Changing a minibinder against holo-[acyl-carrier-protein] synthase

The target was holo-[acyl-carrier-protein] synthase from Clostridium tetani.

Target sequence: MILGIGIDIIEIIRIKNAIERNSKFMKRVFTEKEIKYFEKINFRHESIAGRFAAKEAIVKALGTGFRNMKITDIEVINDKVGKPLVELKGGALEKIKVYKDVKIHLSISHNRDNAIAYSIIEGECI

Starting binder sequence: DVVDRVNEILDEYAPDLPSSTRRLLKLMAIDDDDPALSERLIREEGKDAGLSDELIEKLVKPVQ

The predicted pose of the binder on its target:
């Protein structure tokens, strides 16, 4: 069954400005694995904005009021063919432990100005 | 703490703010190394987000 759904859109310039203004931004938002991925693509801002929007979409799909969750508890990595895969850690992982067979679907798109991400979380009640 | 206070102010005065904008403001409010930098970052992000000067002042001075 569908446990939650989330969507987020962000202006890419907002992410560009955050990176330029705040040297801690990347490490506060992204894991080391994610940063290594961005290094390989020369920190393209549309891709960073897409991953930021993806984390927000997943947070929305998990639900509101989740205080013990860090944005780095959501890790978006690529598989061998470049498809984004989601790994939940810490507080985010704890949210879904009451379900089984959890699947997190993610789609990311962008144009020149905006990045959008959409997530569906599926699972089974016990 | 400062992040919880930002959430309370935004919930009261800008409840319709996009979630990514709320996230950016909270990330800029973390001041464990340099509170003056965090104030500047909140002002810059708030201006880019179209927040009123009054709301920006509430965000940067929550305990005064």
């Amino acid at each position: 069954m569908i446990l939650g759904i989330g969507i987020d859109i962000i202006e890419i310039i907002r992410i560009k400005n955050a990176i330029e203004r705040n040297s801690k931004f990347m490490k506060r938002v992204f894991t080391e694995k994610e940063i290594k991925y961005f290094e390989k693509i020369n920190f393209r801002h549309e891709s960073i904005a897409g991953r930021f929007a993806a984390k927000e979409a997943i947070v929305k799909a998990l639900g509101t009021g989740f205080r013990n969750m860090k944005i780095t508890d959501i890790e978006v990595i690529n598989d061998k063919v470049g498809k984004p895969l989601v790994e939940l850690k810490g507080g985010a992982l704890e949210k879904i432990k009451v379900y089984k067979d959890v699947k997190i679907h993610l789609s990311i798109s962008h144009n020149r100005d905006n990045a959008i991400a959409y997530s569906i979380i599926e699972g089974e009640c016990i | 703490d400062v992040v919880d206070r930002v959430n309370e102010i935004l919930d009261e005065y800008a409840p319709d703010l996009p979630s990514s904008t709320r996230r950016l403001l909270k990330l800029m409010a973390i001041d464990d190394d340099d509170p003056a930098l965090s104030e500047r970052l909140i002002r810059e992000e708030g201006k880019d987000a179209g927040l009123s000067d009054e709301l920006i002042e509430k965000l940067v001075k929550p305990v005064q």

The structures and binding effects described here may be plausible, but all were predicted, not measured.

The first step made four changes to the binder: E8D, T21D, I30E and E44D. E8, in helix 1, had no lasting contact with the target. T21, in helix 2, hydrogen-bonded to target R14, the loop residue I30 lay against target R28, and E44, in helix 3, formed a salt bridge with target R21. Predicted affinity increased, and this became the best design so far. D21 now formed a salt bridge with target R14, as did E30 with target R28, while D44 rested on target R21 without one. Nearby, binder D31 paired with target K24 and binder E45 with target R21, though binder D32 let go of target R28. Placing acids opposite the target's arginines probably helped, but no single change could be credited.

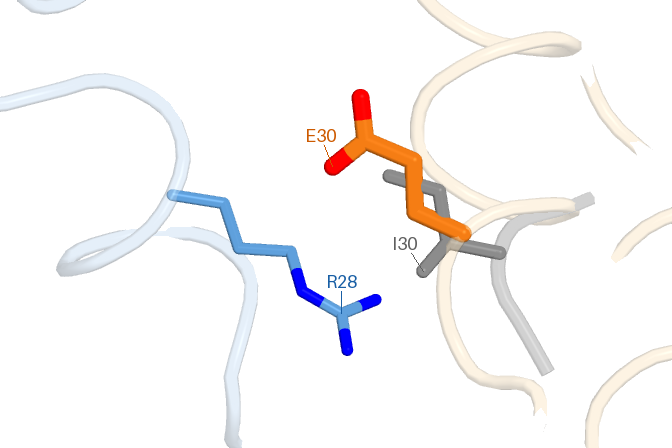
I30E beside target R28, with the old side chain in gray, the new one in orange and the target residue in blue. Here and below, any dashes link polar atoms that lie close in one sampled model; only those that persist from model to model count as bonds in the text.

The next step, N7Q, lengthened a helix 1 side chain that only grazed target R67. Predicted affinity stayed about the same, and the change was not kept. Q7 made no stable contact, so there seemed to have been little to gain or lose.

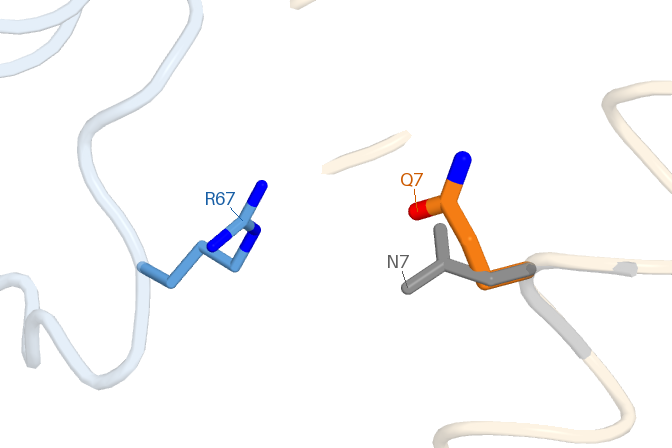
N7Q, shown with target R67.

R5E reversed the charge of a helix 1 residue that had no regular partner on the target. It increased predicted affinity and was carried forward. E5 had no partner either, so direct contacts did not explain the gain. One possibility is that a more negative binder suited this arginine-rich site from a distance.

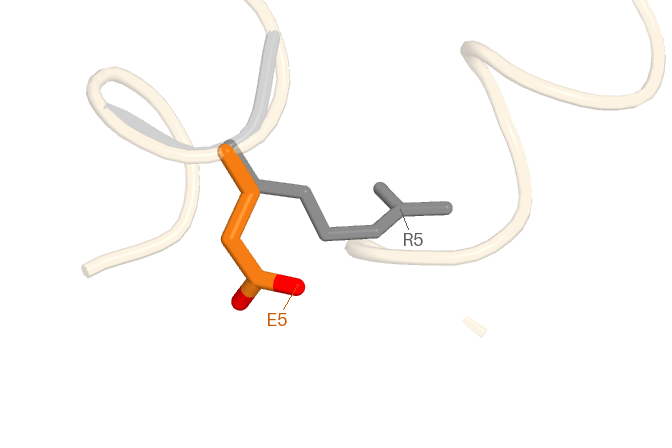
R5E, with no target residue near enough to be drawn.

E45R reversed a charge in helix 3, where the glutamate formed salt bridges with target R14 and R21. Predicted affinity decreased sharply, and E45 stayed. The variant could not be placed reliably on the target, leaving no new contacts to inspect. An arginine facing those target arginines would likely have turned attraction into repulsion.

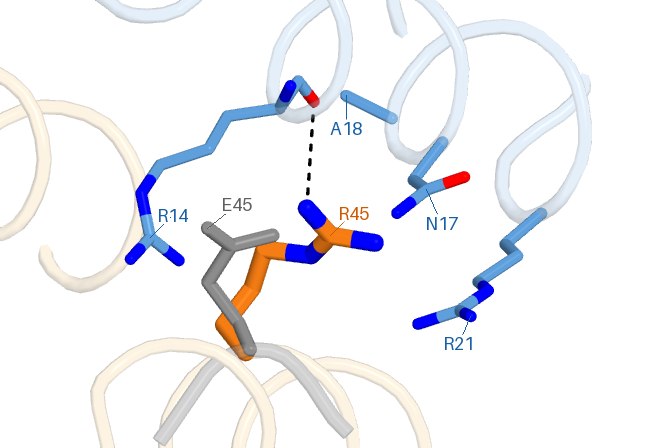
E45R among target R14, N17, A18 and R21.

N7Q was then tried on the design carrying E5, in which N7 had no persistent target contact. Predicted affinity was essentially unchanged, and N7 was retained. Q7 just reached target R67, apparently too lightly to matter.

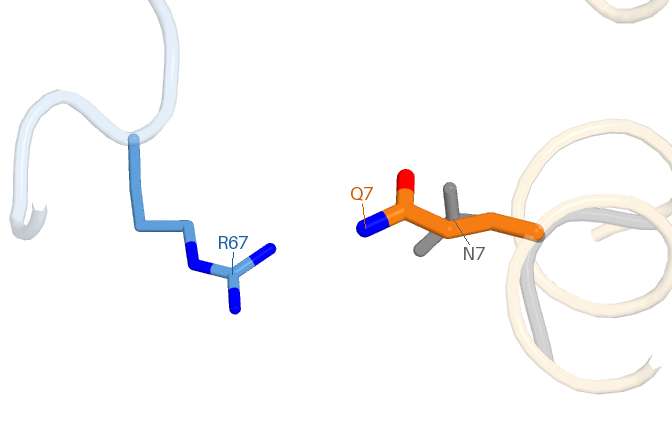
N7Q in the design carrying E5, with target R67.

The following step combined D21A, L27F, D31V and D44E. In the best design so far, D21 and D44 formed salt bridges with target R14 and R21, respectively, and the loop residue D31 brushed target R28. L27, in helix 2, sat against target F25 and V29 and made a backbone hydrogen bond to target R28. The result was a large decrease in predicted affinity, and the set was dropped. No dependable binding arrangement emerged. Removing the charge of D21 or crowding the space around L27 with a ring could have been responsible, but the effects could not be separated.

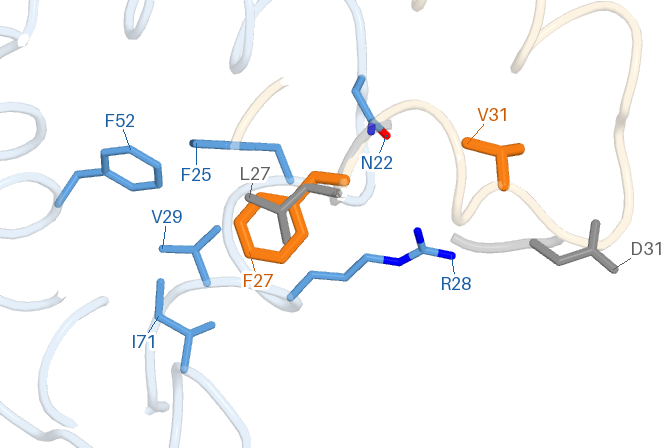
L27F and D31V with target N22, F25, R28, V29, F52 and I71.

E30A trimmed the loop glutamate that lay along target R28 and paired with its charge. Predicted affinity decreased, so E30 remained. Alanine hardly reached the arginine, and binder D48 also lost its hydrogen bond to target N17. Because this change came alone, it gave more direct evidence that a long, acidic side chain was useful here.

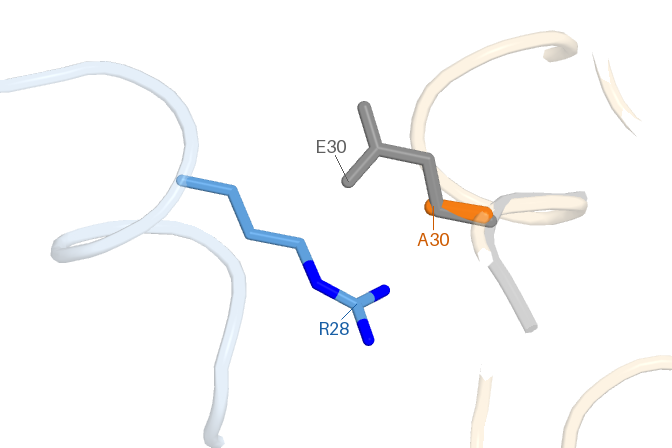
E30A next to target R28.

D21T, L24F, M28F and D44E came next. In helix 2, L24 nestled against target R14, F25 and F52, and M28 against target A18 and N22; D21 and D44 held their salt bridges to target R14 and R21. Together the changes decreased predicted affinity greatly, and none was kept. F24 additionally reached target I10 and A18, and E44 preserved its salt bridge, but T21 and F28 made only glancing contacts. Binder S20 lost its hold on target D8 and I10, and binder L27 its backbone hydrogen bond. The bulkier rings may have disturbed the seating of helix 2, compounding the loss of charge at position 21.

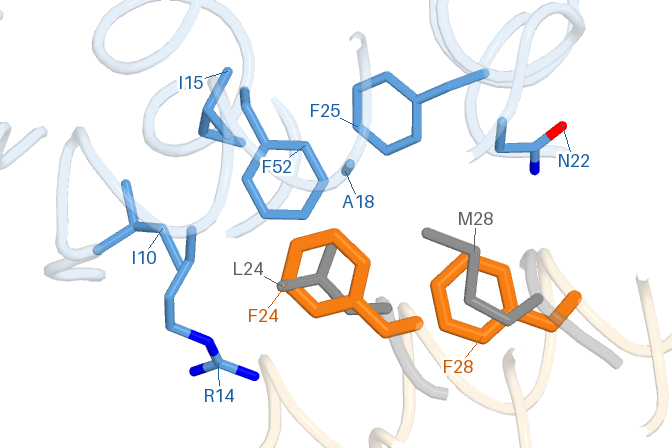
L24F and M28F with target I10, R14, I15, A18, N22, F25 and F52.

R23W replaced a helix 2 arginine that rested against target F52 and E56 and formed a salt bridge with the latter. Predicted affinity decreased steeply, and the change was discarded. Tryptophan still touched those residues and also met target F66 and I71, but the salt bridge was gone. The added nonpolar contact apparently could not make up for taking a charged partner away from target E56.

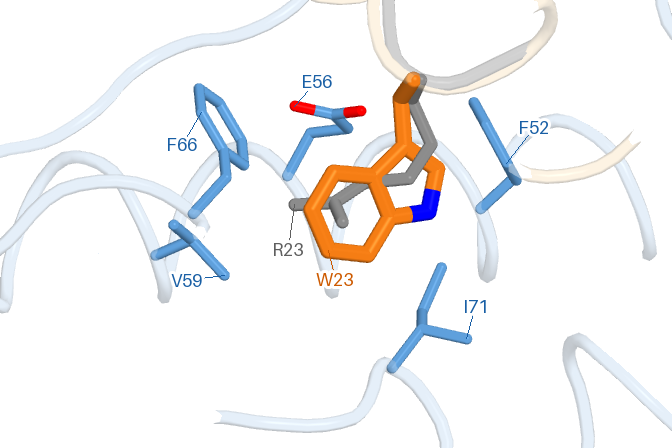
R23W amid target F52, E56, V59, F66 and I71.

S19L altered the small helix 2 residue that hydrogen-bonded to target D8 and K60. A large decrease in predicted affinity followed, and serine stayed. Leucine pressed against target E56, V59 and K60 without those hydrogen bonds. This largely charged patch probably suited a compact hydroxyl better than a hydrocarbon, which covers polar groups without satisfying them.

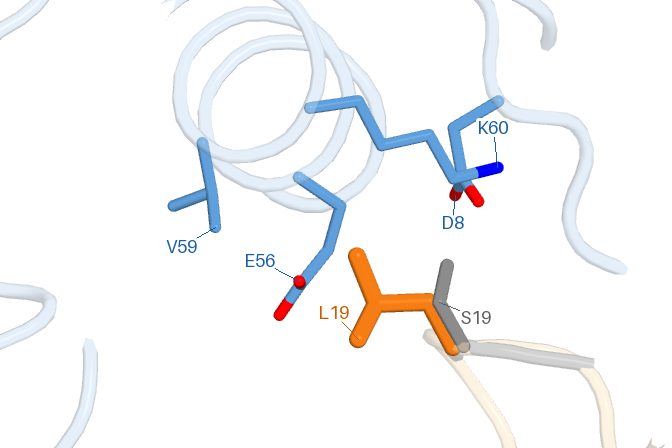
S19L with target D8, E56, V59 and K60.

Another step brought together L24Q, L27K, L41A and A49H. L24 and L27 between them covered target F25, V29 and F52. In helix 3, L41 leaned on target R21 and N22, while A49 skimmed target R14. Predicted affinity decreased greatly, and the variant was set aside. Its position on the target was uncertain. Putting polar side chains against a hydrophobic patch was a plausible cause, although the helix 3 changes may have contributed.

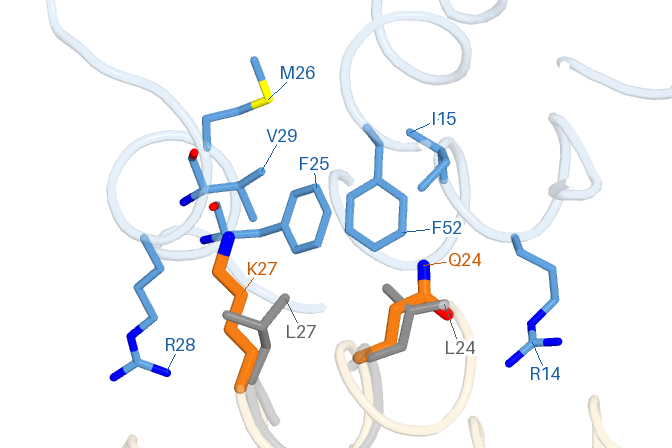
L24Q and L27K, overlaid on the earlier design's pose, with target R14, I15, F25, M26, R28, V29 and F52.

D21E, R23K, D31E and D48Y were then made together. D21 had paired with target R14 and R23 with target E56, while D31 had scarcely met target R28. D48, in helix 3, had touched target R14, hydrogen-bonded to target N17 and formed a salt bridge with target R21. This combination sharply decreased predicted affinity and was not adopted. No trustworthy complex was predicted. Only D48Y removed a charge, but the other changes altered reach and geometry, so none could be assumed harmless.

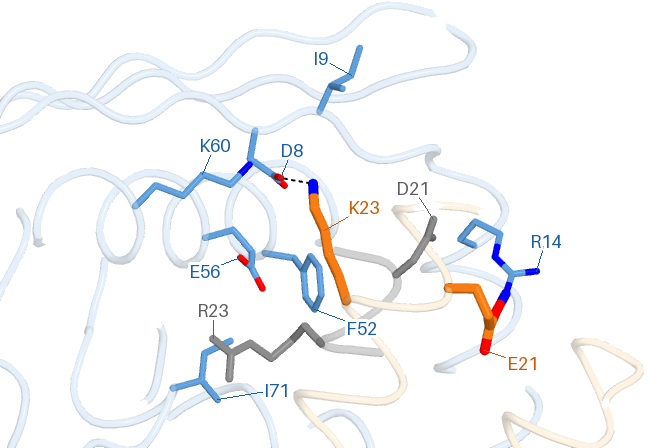
R23K and D21E with target D8, I9, R14, F52, E56, K60 and I71.

R23I put a branched side chain in place of the arginine that contacted target F52 and paired with target E56. Predicted affinity decreased by a wide margin, and R23 was retained. Isoleucine touched target F52, E56 and F66 but offered no charge. Binder S19 also lost its hydrogen bond to target D8, and binder S20 its contact with target I10. Together with R23W, this suggested that nonpolar contact alone was not enough here.

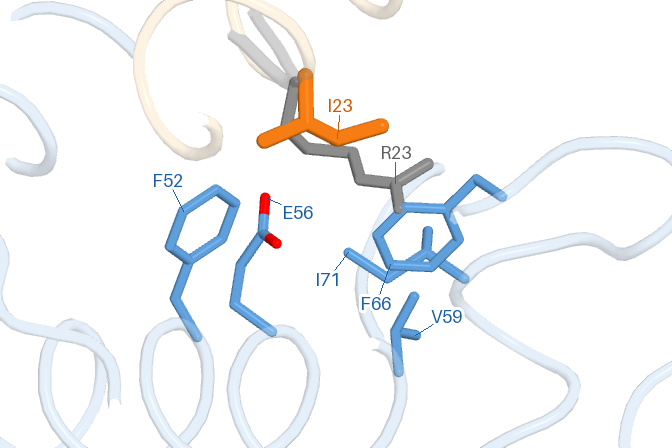
R23I amid target F52, E56, V59, F66 and I71.

The next set was S19R, D21Y, E30D and A49T. S19 had hydrogen-bonded to target D8 and K60, D21 and E30 had formed salt bridges with target R14 and R28, and A49 had lightly touched target R14. Predicted affinity decreased steeply, leaving the best design so far in place. New contacts did form: R19 paired with target E56, Y21 hydrogen-bonded to target E11, and T49 to target R14. However, Y21 and D30 made no salt bridges, and binder L24 came away from target R14. The new interactions were presumably worth less than those they displaced.

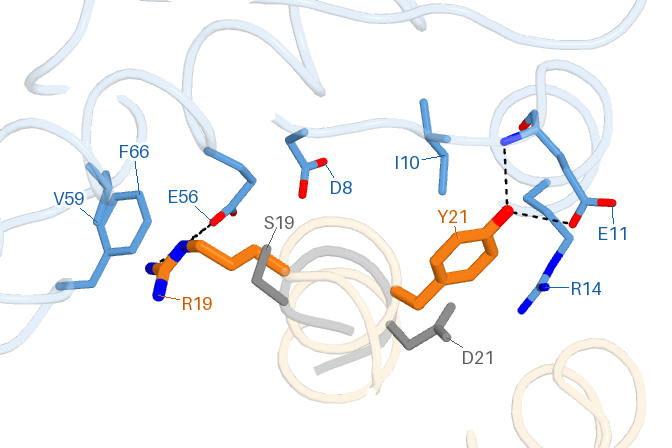
S19R and D21Y with target D8, I10, E11, R14, E56, V59 and F66.

K26L exchanged a helix 2 lysine that had no sustained contact with the target. Predicted affinity increased, making this the best design so far. L26 settled against target F66, a loop residue. Binder S19 now touched that phenylalanine too, and binder N7 hydrogen-bonded to its backbone and met target R67, although binder D48 lost its hydrogen bond to target N17. Leucine likely gave the ring a nonpolar partner, at a position where the lysine had no salt bridge to the target to lose.

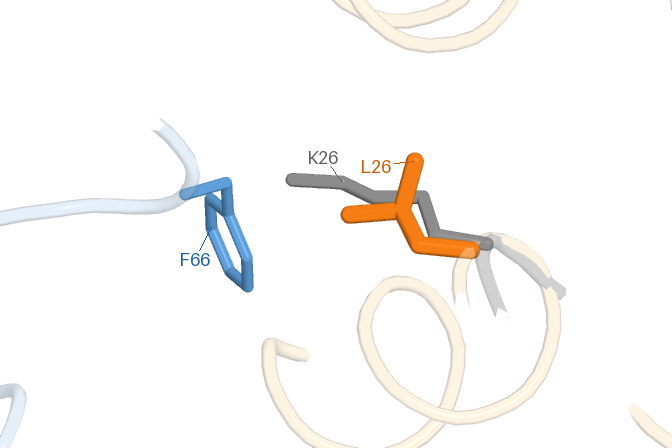
K26L beside target F66.

L26A, E30R, L37F and D44A followed. L26 lay against target F66 and E30 paired with target R28; in helix 3, L37 grazed target R21 and D44 rested on it. The changes decreased predicted affinity and were left out. A26 and A44 still touched the same partners and F37 remained peripheral, but R30 put a positive charge close to target R28. Binder N7 also lost its hydrogen bond to the backbone of target F66. Losing the E30 salt bridge was a reasonable suspect, given E30A, though this step did not isolate it.

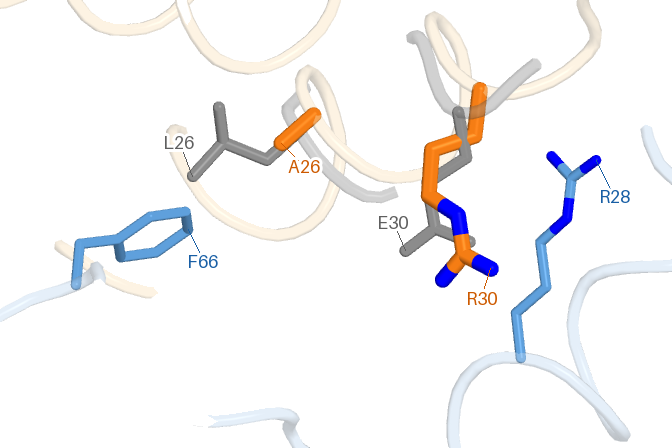
E30R and L26A with target R28 and F66.

D21G, R22P, E30V and L41V made up the next step. D21 and E30 had paired with target R14 and R28, and L41 had contacted target R21 and N22. R22, in helix 2, had lain on target F66, near the like charge of target R67. There was a large decrease in predicted affinity, and nothing was carried forward. The binder shifted on the target, the salt bridges from positions 21 and 30 vanished, and binder S19 lost its hydrogen bonds to target D8 and K60. Glycine and proline both tend to destabilize helices, so placing them side by side may have added to the damage.

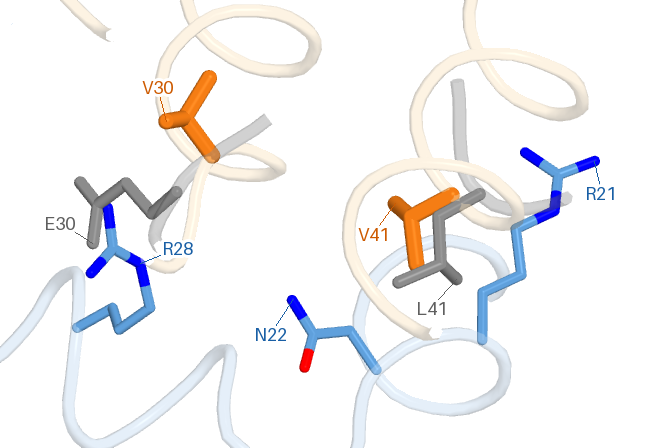
L41V and E30V with target R21, N22 and R28.

D21L changed only the aspartate that formed a salt bridge with target R14. Predicted affinity decreased, and D21 stayed. Leucine made only faint contact with that arginine, binder D48 no longer lay against it, and binder M28 parted from target A18 and N22. This supported the idea that the aspartate's charge mattered, perhaps also by keeping neighboring contacts aligned.

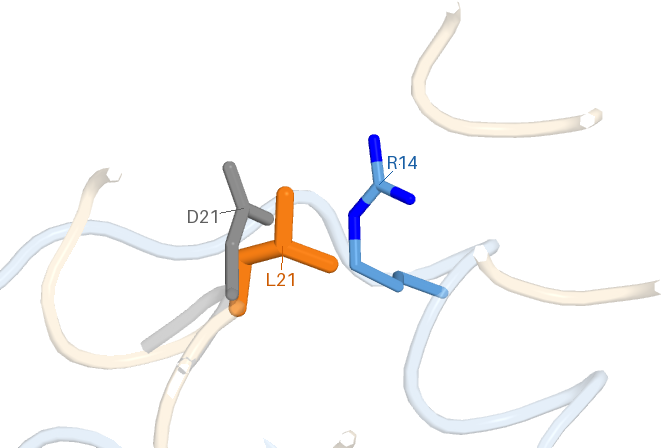
D21L next to target R14.

R22K swapped one basic residue for another where the binder lay against target F66, close to target R67. Predicted affinity held roughly level, and R22 was kept. Lysine preserved the contact with target F66 and avoided the close approach of like charges, but binder N7 lost its hydrogen bond to the target backbone. Small gains and losses may have canceled out.

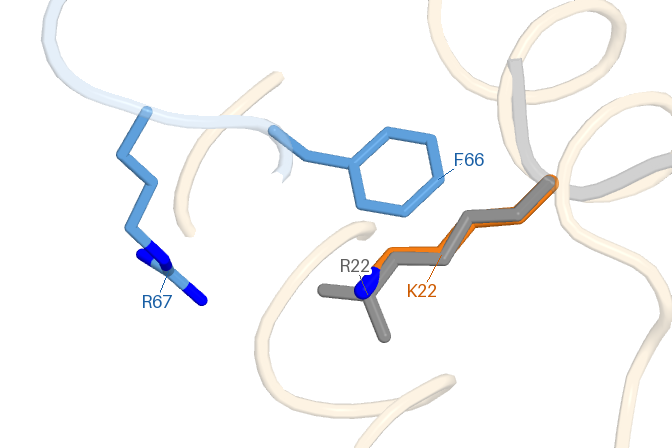
R22K with target F66 and R67.

The best design overall was the one reached with K26L, which also carried R5E, E8D, T21D, I30E and E44D. Its predicted affinity was far higher than that of the starting binder, and its interface was modeled with confidence.

Final binder sequence: DVVDEVNDILDEYAPDLPSSDRRLLLLMAEDDDDPALSERLIRDEGKDAGLSDELIEKLVKPVQ

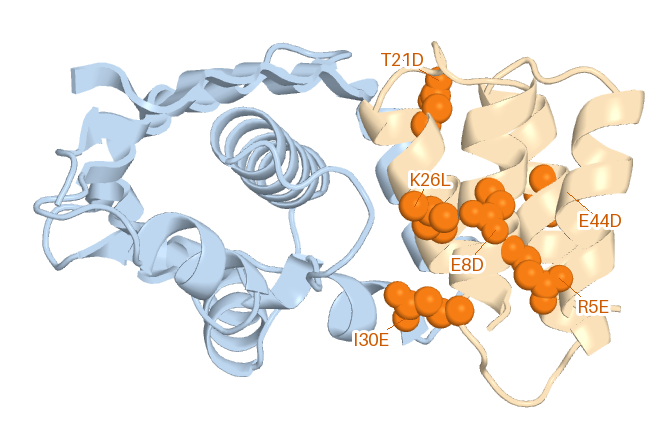
The whole final complex, with the target in pale blue, the binder in pale orange and the side chains that differ from the start as orange spheres.

The predictions favored a binder whose helix 2 matched the target's chemistry patch by patch. They preferred a small hydrogen-bonding serine at binder position 19, facing target D8, E56 and K60, and an arginine at 23, paired with target E56. Leucine at 26 suited target F66. Binder L24, L27 and M28 covered the surface around target A18, F25, V29 and F52, although these were only ever changed in groups, so the case for each was less direct.

Around that core, the predictions favored acids opposite the target's arginines: binder D21 for target R14, binder E30 for target R28, and binder E45, with D48 alongside, for target R14 and R21. Glutamate was also preferred to arginine at binder position 5, despite having no steady contact. The predictions argued against removing or reversing the paired charges and against trading binder S19 or R23 for hydrophobic bulk, even when it touched more of the target. More tentatively, they disfavored aromatic or polar replacements for binder L24 and L27, and glycine or proline within helix 2.